The target was a response regulator receiver (CheY-like) and ANTAR domain protein from Methylophilaceae, possibly a single domain of it.

Target sequence: MASHSKSSVRQRSTLDLFRNLRNARVAIFHPKDDNRDILVQQLQRIGCQTVTIWPPLADLPEGTDIVFFLLNAEASDKKKLAWLTPASAIPLIGIVEYENPTILDTATSLGCHGILVSPVHHNGILSTLIMAIHHCQQLRLLNKRNQRLEQKLQASNQISAAQAVLARTRDIGAVEAYKIMREQAMLKRVPIEEIARAILHADGILHR

Starting minibinder sequence: MKLIPVVVELEKGDDTETLSLVIDEEQLKKLPKGFEVTFTWADGSSLTPRIRSDYDGEKIIRARDN

Co-folded model of the target and the binder:
């Protein structure tokens, strides 16, 4: 699989993706026909295990890594498809037999990371799959970054609020209040955010 | 709507796989017509288990491959 170190940046990303595809369990929600057989055959060549299911179940099989799902007019039944919501971290590829605005709106509403258009050809399955996995991974990384930034903003706001509480309750300046908080953090060997949270908690008990 | 967990055990030679499914109670009552599941290994071999409706009602359905 890996060939040499000179291309390790690009090849490591590709190798990680290859490793995930080999031994990946793919759920395929599609009735039996030639299109499904081609899809299964190509996924088998890639090294995946597949579970074909029709009609859809109430949830994904346990251990599903990737989903292919036939989008038809009945696919808009949200009651049967609630588990395919965009909050899913699993790559979702929609299979489309007829391109029309209603079906494409369904694909975007479900949060599909890729589309495979019938008739299904052996060519294009791997590329569609790779791009869908990549897209899904990028969305997960962006969400984690957003969560981290929100936590940093919350921590900054907590420090400022605690500083104001300490300045008010001890009748001292803001600079001295922050200095005391920093000294307490050093003495207790904790982040200043913990000192801030403790000050705010104590203030909530005593004054509110 | 009641959701029933079902464990399907698949054997091919020395290889075993387990599928853990969650099935709508109404689909389960319609077996064998309710739905079909086929597992395909990486070597291209496949099994379509016969999932039966003779489980005792609530927790685990045991099904065997063909």
């Amino acid at each position: 699989m890996a060939s040499h170190s000179k291309s390790s940046v690009r090849q490591r990303s590709t190798l990680d993706l290859f490793r995930n595809l080999r031994n990946a369990r793919v759920a395929i929600f599609h009735p039996k026909d030639d299109n499904r057989d081609i899809l299964v055959q190509q996924l088998q060549r890639i090294g995946c295990q597949t579970v074909t299911i029709w009609p859809p179940l109430a949830d994904l099989p346990e251990g599903t890594d990737i989903v292919f799902f036939l989008l038809n007019a009945e696919a808009s039944d949200k009651k049967k498809l609630a588990w395919l919501t965009p909050a899913s971290a699993i790559p979702l590829i929609g299979i489309v037999e007829y391109e029309n605005p209603t079906i494409l709106d369904t694909a975007t509403s479900l949060g599909c990371h890729g589309i495979l258009v019938s008739p299904v050809h052996h060519n294009g399955i791997l590329s569609t799959l790779i791009m869908a996995i990549h897209h899904c991974q990028q969305l997960r990384l962006l969400n984690k970054r957003n969560q981290r930034l929100e936590q940093k903003l919350q921590a900054s706001n907590q420090i400022s609020a605690a500083q104001a509480v300490l300045a008010r309750t001890r009748d001292i300046g803001a600079v001295e209040a922050y200095k005391i908080m920093r000294e307490q953090a050093m003495l207790k060997r904790v982040p200043i955010e913990e000192i801030a949270r403790a000050i705010l908690h104590a203030d909530g008990i005593l004054h509110r | 709507m009641k959701l029933i967990p079902v464990v399907v055990e698949l054997e091919k030679g020395d290889d075993t796989e387990t599928l853990s499914l969650v099935i709508d109670e109404e689909q389960l009552k319609k077996l064998p017509k309710g739905f079909e599941v086929t597992f395909t290994w990486a070597d291209g071999s496949s099994l379509t288990p016969r999932i039966r409706s003779d489980y005792d009602g609530e927790k685990i359905i045991r099904a065997r491959d063909n």

All structures, and all gains or losses in binding, were computational estimates rather than measurements.

## Mutant 1

S20P and F39R altered two binder strands. S20 had hydrogen-bonded to target E62, partly backbone to backbone, and F39 had rested against target Q49 and V51. Compared with the starting design, the initial baseline, predicted binding was far inferior. R39 hydrogen-bonded to Q49, but P20 only grazed E62, and the binder's bonds to target R25 disappeared. Proline lacks a backbone NH, so it may have disrupted strand pairing.

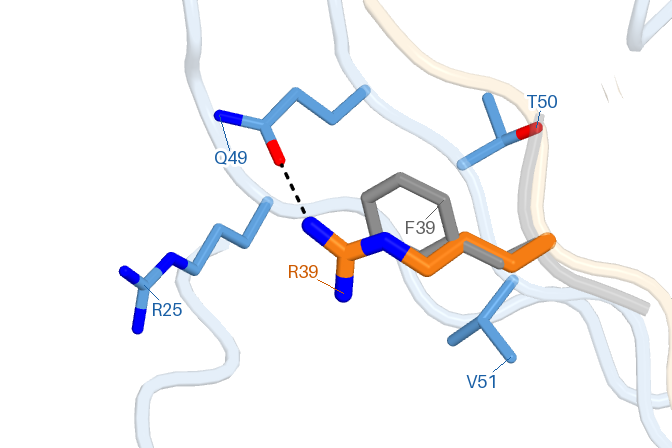
F39R near target R25, Q49, T50 and V51, with the old side chain gray, the new one orange and target residues blue. Here and below, any dashes link polar atoms that lie close in one sampled model; a bond that most other predictions lack is treated as absent in the text.

## Mutant 2

This mutant combined T18V, I23M and A42L. Binder T18 had bonded through its backbone to target R25, I23 had brushed target L57, and A42 had contacted target Q44 and G47. In the prediction, it lost heavily to the baseline. No reliable binding arrangement emerged, although leucine may have suited the polar surroundings of Q44 poorly.

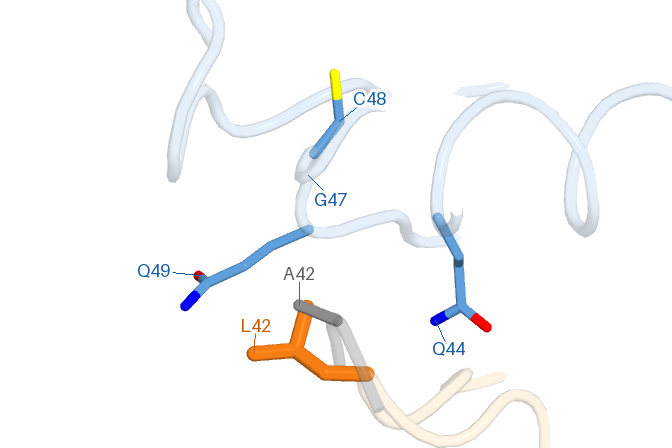
A42L beside target Q44, G47, C48 and Q49.

## Mutant 3

The replacements were E17I, T18A, E36Y and V37T. Binder E17 had formed a salt bridge with target R25, which T18 also bonded, while E36 and V37 had met target W54 and I53, respectively. The mutant was probably a much weaker binder than the baseline. Its placement was uncertain, but removing the charge opposite R25 and putting a hydroxyl against nonpolar I53 were both plausible costs.

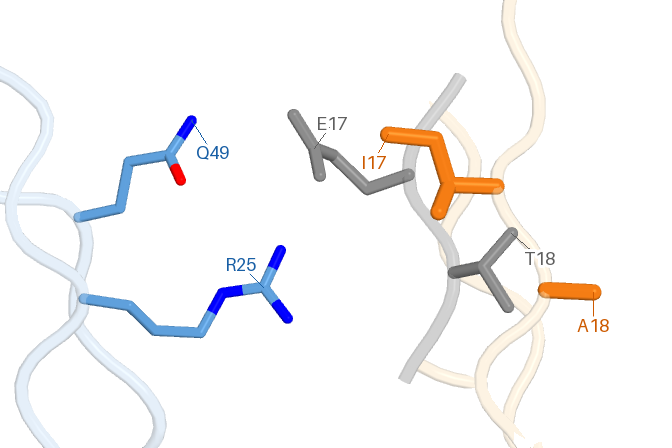
E17I and T18A, overlaid on the baseline pose, near target R25 and Q49.

## Mutant 4

A42N and D43H changed a binder loop in which A42 had made a backbone hydrogen bond to target Q44 and D43 had scarcely reached it. With both in place, computed binding was far weaker than for the baseline. The complex could not be modelled confidently, leaving the cause unresolved.

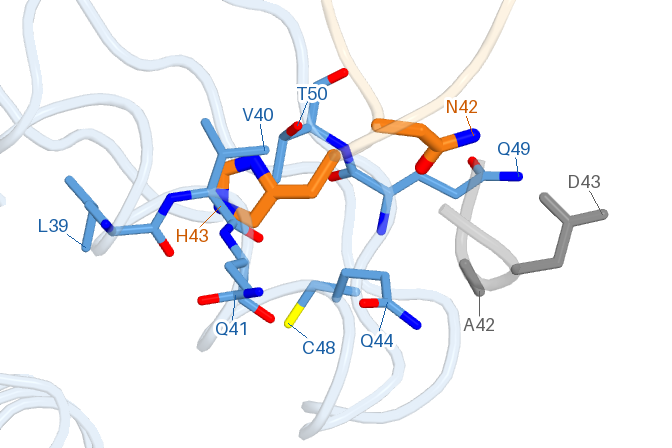
A42N and D43H, overlaid on the baseline pose, near target V40, Q41, Q44 and Q49.

## Mutant 5

E36V, F39Y and A42K came together. Binder E36 had paired backbones with target W54, F39 had lain against target Q49 and V51, and A42 against target G47. Predicted binding was enhanced, and the mutant became the baseline.

V36 kept the pairing, which needs no particular side chain, and Y39 touched the target only lightly. K42 hydrogen-bonded to target N23, and binder L31 settled against target P55, while binder T18, L19 and V22 lost contacts. Lysine's long reach and polar tip may have helped, though no replacement was tested alone.

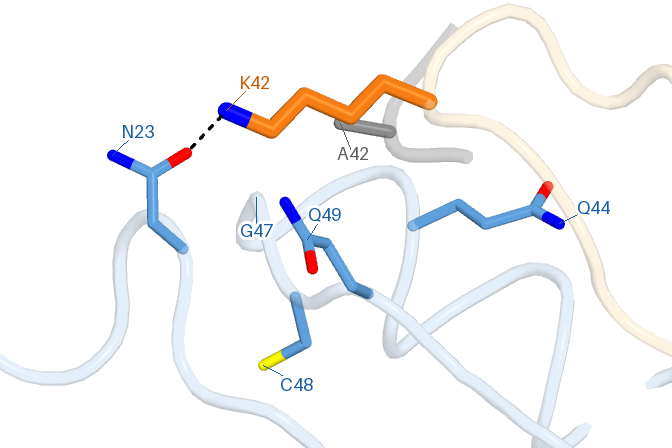
A42K with target N23, Q44, G47, C48 and Q49.

## Mutant 6

Next came L21M, V36L, V37L and G44H. Binder L21 had nestled against target L57 and P61, V36 and V37 had met target W54 and I53, and G44 had skimmed target Q44. Set against the baseline, modelled binding proved far inferior, and no dependable pose was found. Leucine favors strands less than valine does, which may have weakened the binder's pairing strand.

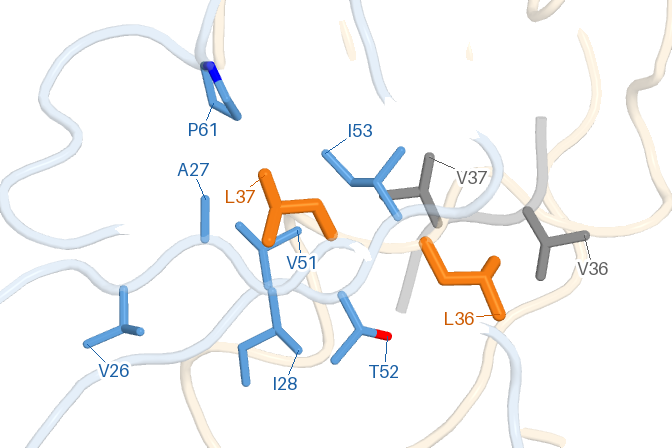
V36L and V37L, overlaid on the baseline pose, near target V51, T52, I53 and P61.

## Mutant 7

This mutant carried L21P, T38S and Y39H. Binder L21 had covered target L57 and P61, T38 had paired backbones with target T52, and Y39 had lain loosely along target Q49 to V51. It likely lost to the baseline on binding by a wide margin. The model gave no trustworthy contacts, but proline could have both distorted its strand and removed nonpolar packing.

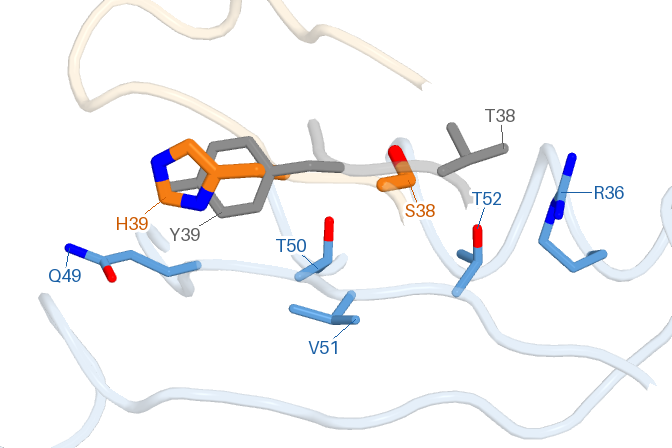
T38S and Y39H near target R36, Q49, T50, V51 and T52.

## Mutant 8

V22F and T38E replaced binder V22, then only lightly touching target L57 and D59, and T38, the backbone partner of target T52. The mutant was predicted to be much the weaker binder.

E38 kept the pairing and added a salt bridge to target R36, yet F22 made only glancing contacts and binder L31 left target P55. These changes did not readily explain so large a drop. Both replacements removed β-branched residues, which may have supported the strands.

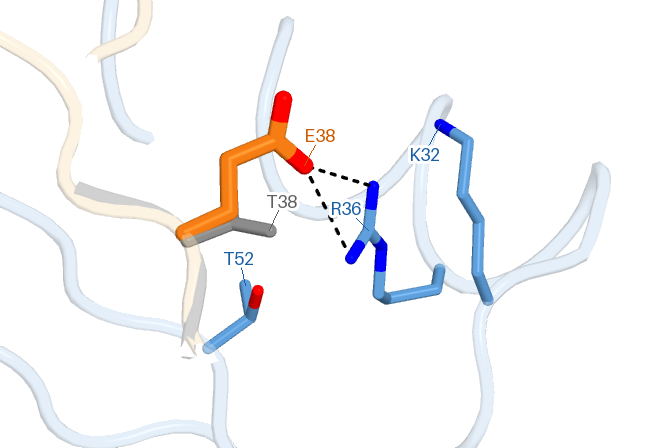
T38E with target K32, R36 and T52.

## Mutant 9

L21I, V36T and G44L altered the binder residues facing target L57 and P61, pairing with target W54, and grazing target Q44, respectively. With these in place, expected binding fell far below the baseline. No convincing complex formed in the model. Position 21 may have needed leucine's particular shape, or position 44 glycine's small size.

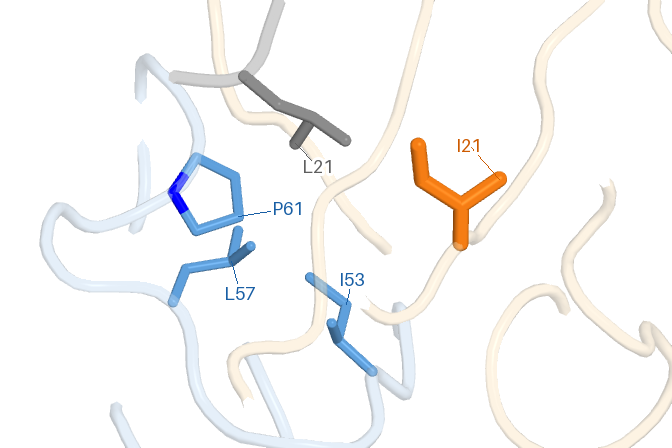
L21I, overlaid on the baseline pose, near target I53, L57 and P61.

## Mutant 10

The replacements were S20Y, L31I, T40S and K42L. Binder S20 had bonded to target E62, L31 had touched target P55, T40 had met target V40 and T50, and K42 had bonded to target N23. Binding was presumably much reduced. The pose was unresolved, but serine lacks threonine's methyl group for packing, and a leucine side chain cannot hydrogen-bond to N23.

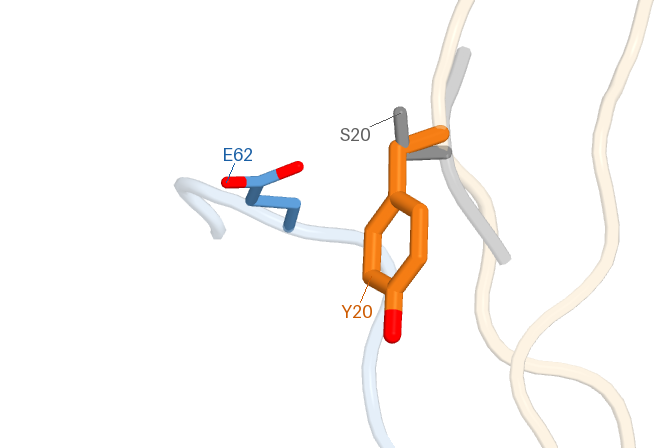
S20Y, overlaid on the baseline pose, beside target E62.

## Mutant 11

T40I and G44T were combined. Binder T40 had pressed against target V40 while pairing backbones with target T50, and G44 had lain just within reach of target Q44. Predicted binding was far inferior to the baseline's, with no credible placement. Both replacements added bulk, so crowding was a possible cause.

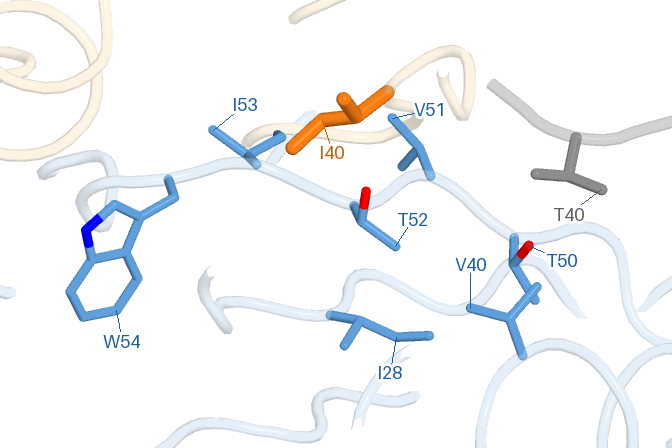
T40I, overlaid on the baseline pose, near target I28, V40, T50 and T52.

## Mutant 12

This mutant joined Q27L, T38R, Y39L and K42V. Binder Q27, in a helix, had hydrogen-bonded to the backbone of target P56. Binder T38 and Y39 had lined the target's Q49 to T52 strand, and K42 had reached target N23. It likely lost badly to the baseline. No pose was reliable, but two hydrogen-bonding side chains had become hydrocarbons, and R38 may have been repelled by target R36.

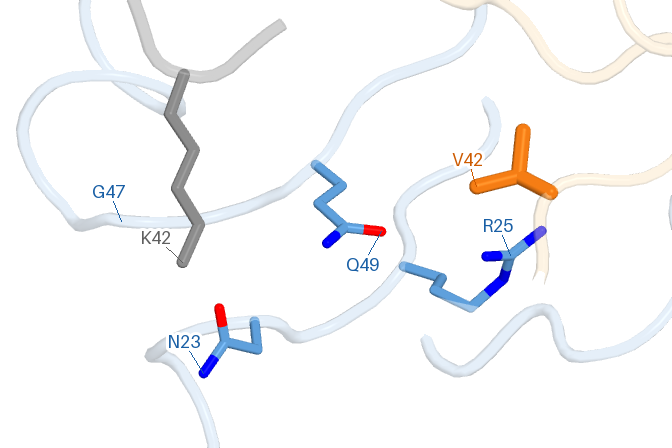
K42V, overlaid on the baseline pose, near target N23, R25, G47 and Q49.

## Mutant 13

E26D, in a binder helix, and R62K, in a binder strand, changed residues that had made no persistent contact with the target. The mutant was probably the stronger binder, and it became the baseline. Both new residues kept the original charges and also stayed clear of the target, so the contacts did not explain the gain.

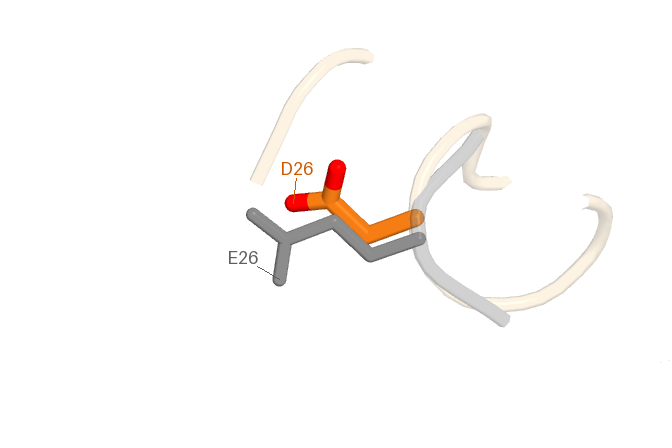
E26D, with no target residue close enough to be drawn.

## Mutant 14

Q27I and F35Y changed binder Q27, which had bonded to the backbone of target P56, and F35, a loop residue lying against target P55 and L57. With both in place, computed binding was far weaker than for the baseline, and the binder's position was uncertain. Isoleucine, like leucine in mutant 12, could not supply glutamine's hydrogen bond, which was one possible explanation.

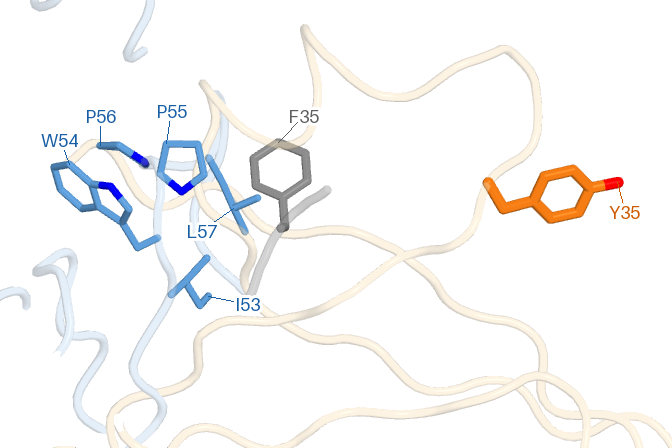
F35Y, overlaid on the baseline pose, near target I53 to L57.

## Mutant 15

S20P and Y39R replaced binder S20, bonded to target E62, and Y39, which by now hydrogen-bonded to target Q49. Predicted binding was sharply reduced, with no well-defined complex. The same pair of residues had fared poorly in mutant 1. Proline may again have disturbed the strand, but its effect could not be separated from arginine's.

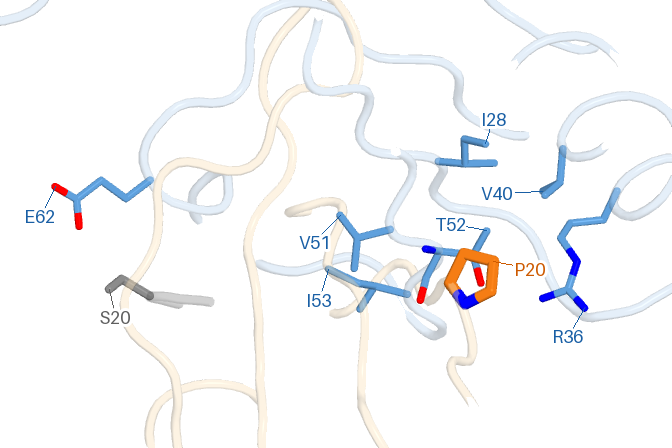
S20P, overlaid on the baseline pose, with target residues including V51, I53 and E62.

## Mutant 16

The replacements were D14E, L31N, F35Y and V36E. Binder D14 had made no lasting contact, L31 had touched target P55, F35 had covered target P55 and L57, and V36 had paired with target W54. Set against the baseline, modelled binding was superior, and all four were kept.

Y35 retained the ring packing and added a hydrogen bond to the backbone of target P56. Binder Q27 gave up that bond and packed against P55, which N31 now only brushed. E36 preserved the pairing, and E14 stayed off the target. Binder V22 regained its backbone bond to target A58, S20 lost its bonds to target E62, and K30 approached the like-charged target K80. Tyrosine's hydroxyl plausibly helped, but given mutant 14, any benefit probably depended on the accompanying residues.

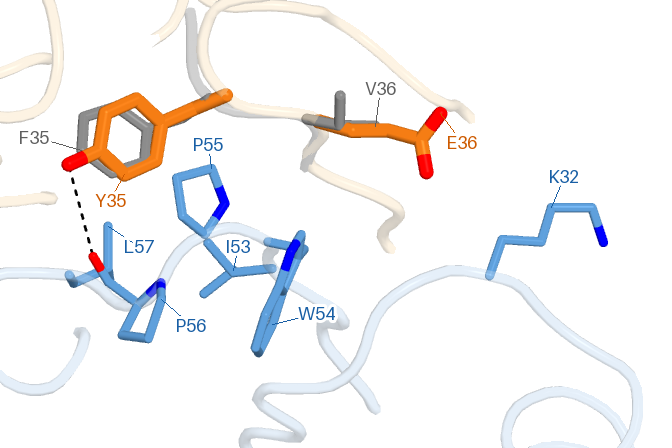
F35Y and V36E with target K32 and I53 to L57.

## What the target favored

Mutant 16 was the best design overall, predicted to bind far better than the start and with a confidently modelled interface. It carried D14E, E26D, L31N, F35Y, F39Y, A42K and R62K, with position 36 restored to glutamate.

Final sequence: MKLIPVVVELEKGEDTETLSLVIDEDQLKKNPKGYEVTYTWKDGSSLTPRIRSDYDGEKIIKARDN

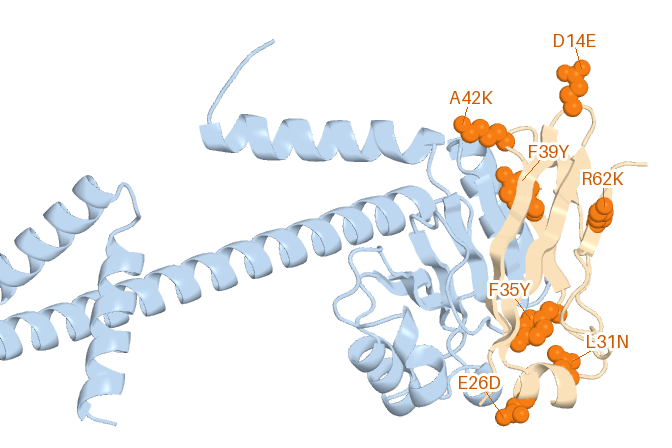
The final complex, with the target pale blue, the binder pale orange and side chains differing from the start as orange spheres.

The predictions favored a binder strand whose positions 36, 38 and 40 paired backbones with target W54, T52 and T50. Glutamate or valine served at 36, and threonine at 38 and 40. Nonpolar packing came from binder V37 on target I53, L21 on target L57 and P61, and an aromatic ring at 35 on target P55 and L57, with V22 bonding to the backbone of target A58.

Around this core, the models favored polar partners: binder E17 for target R25, Y39 for target Q49, K42 for target R22, N23 and Q44, and a hydrogen-bond donor, Q27 or Y35, for the backbone of target P56.

They disfavored mutants with proline at binder position 20 or 21, aliphatic replacements at 27 or 42, or anything larger than glycine at 44. Because replacements always came in groups, these preferences remained inferences about combinations.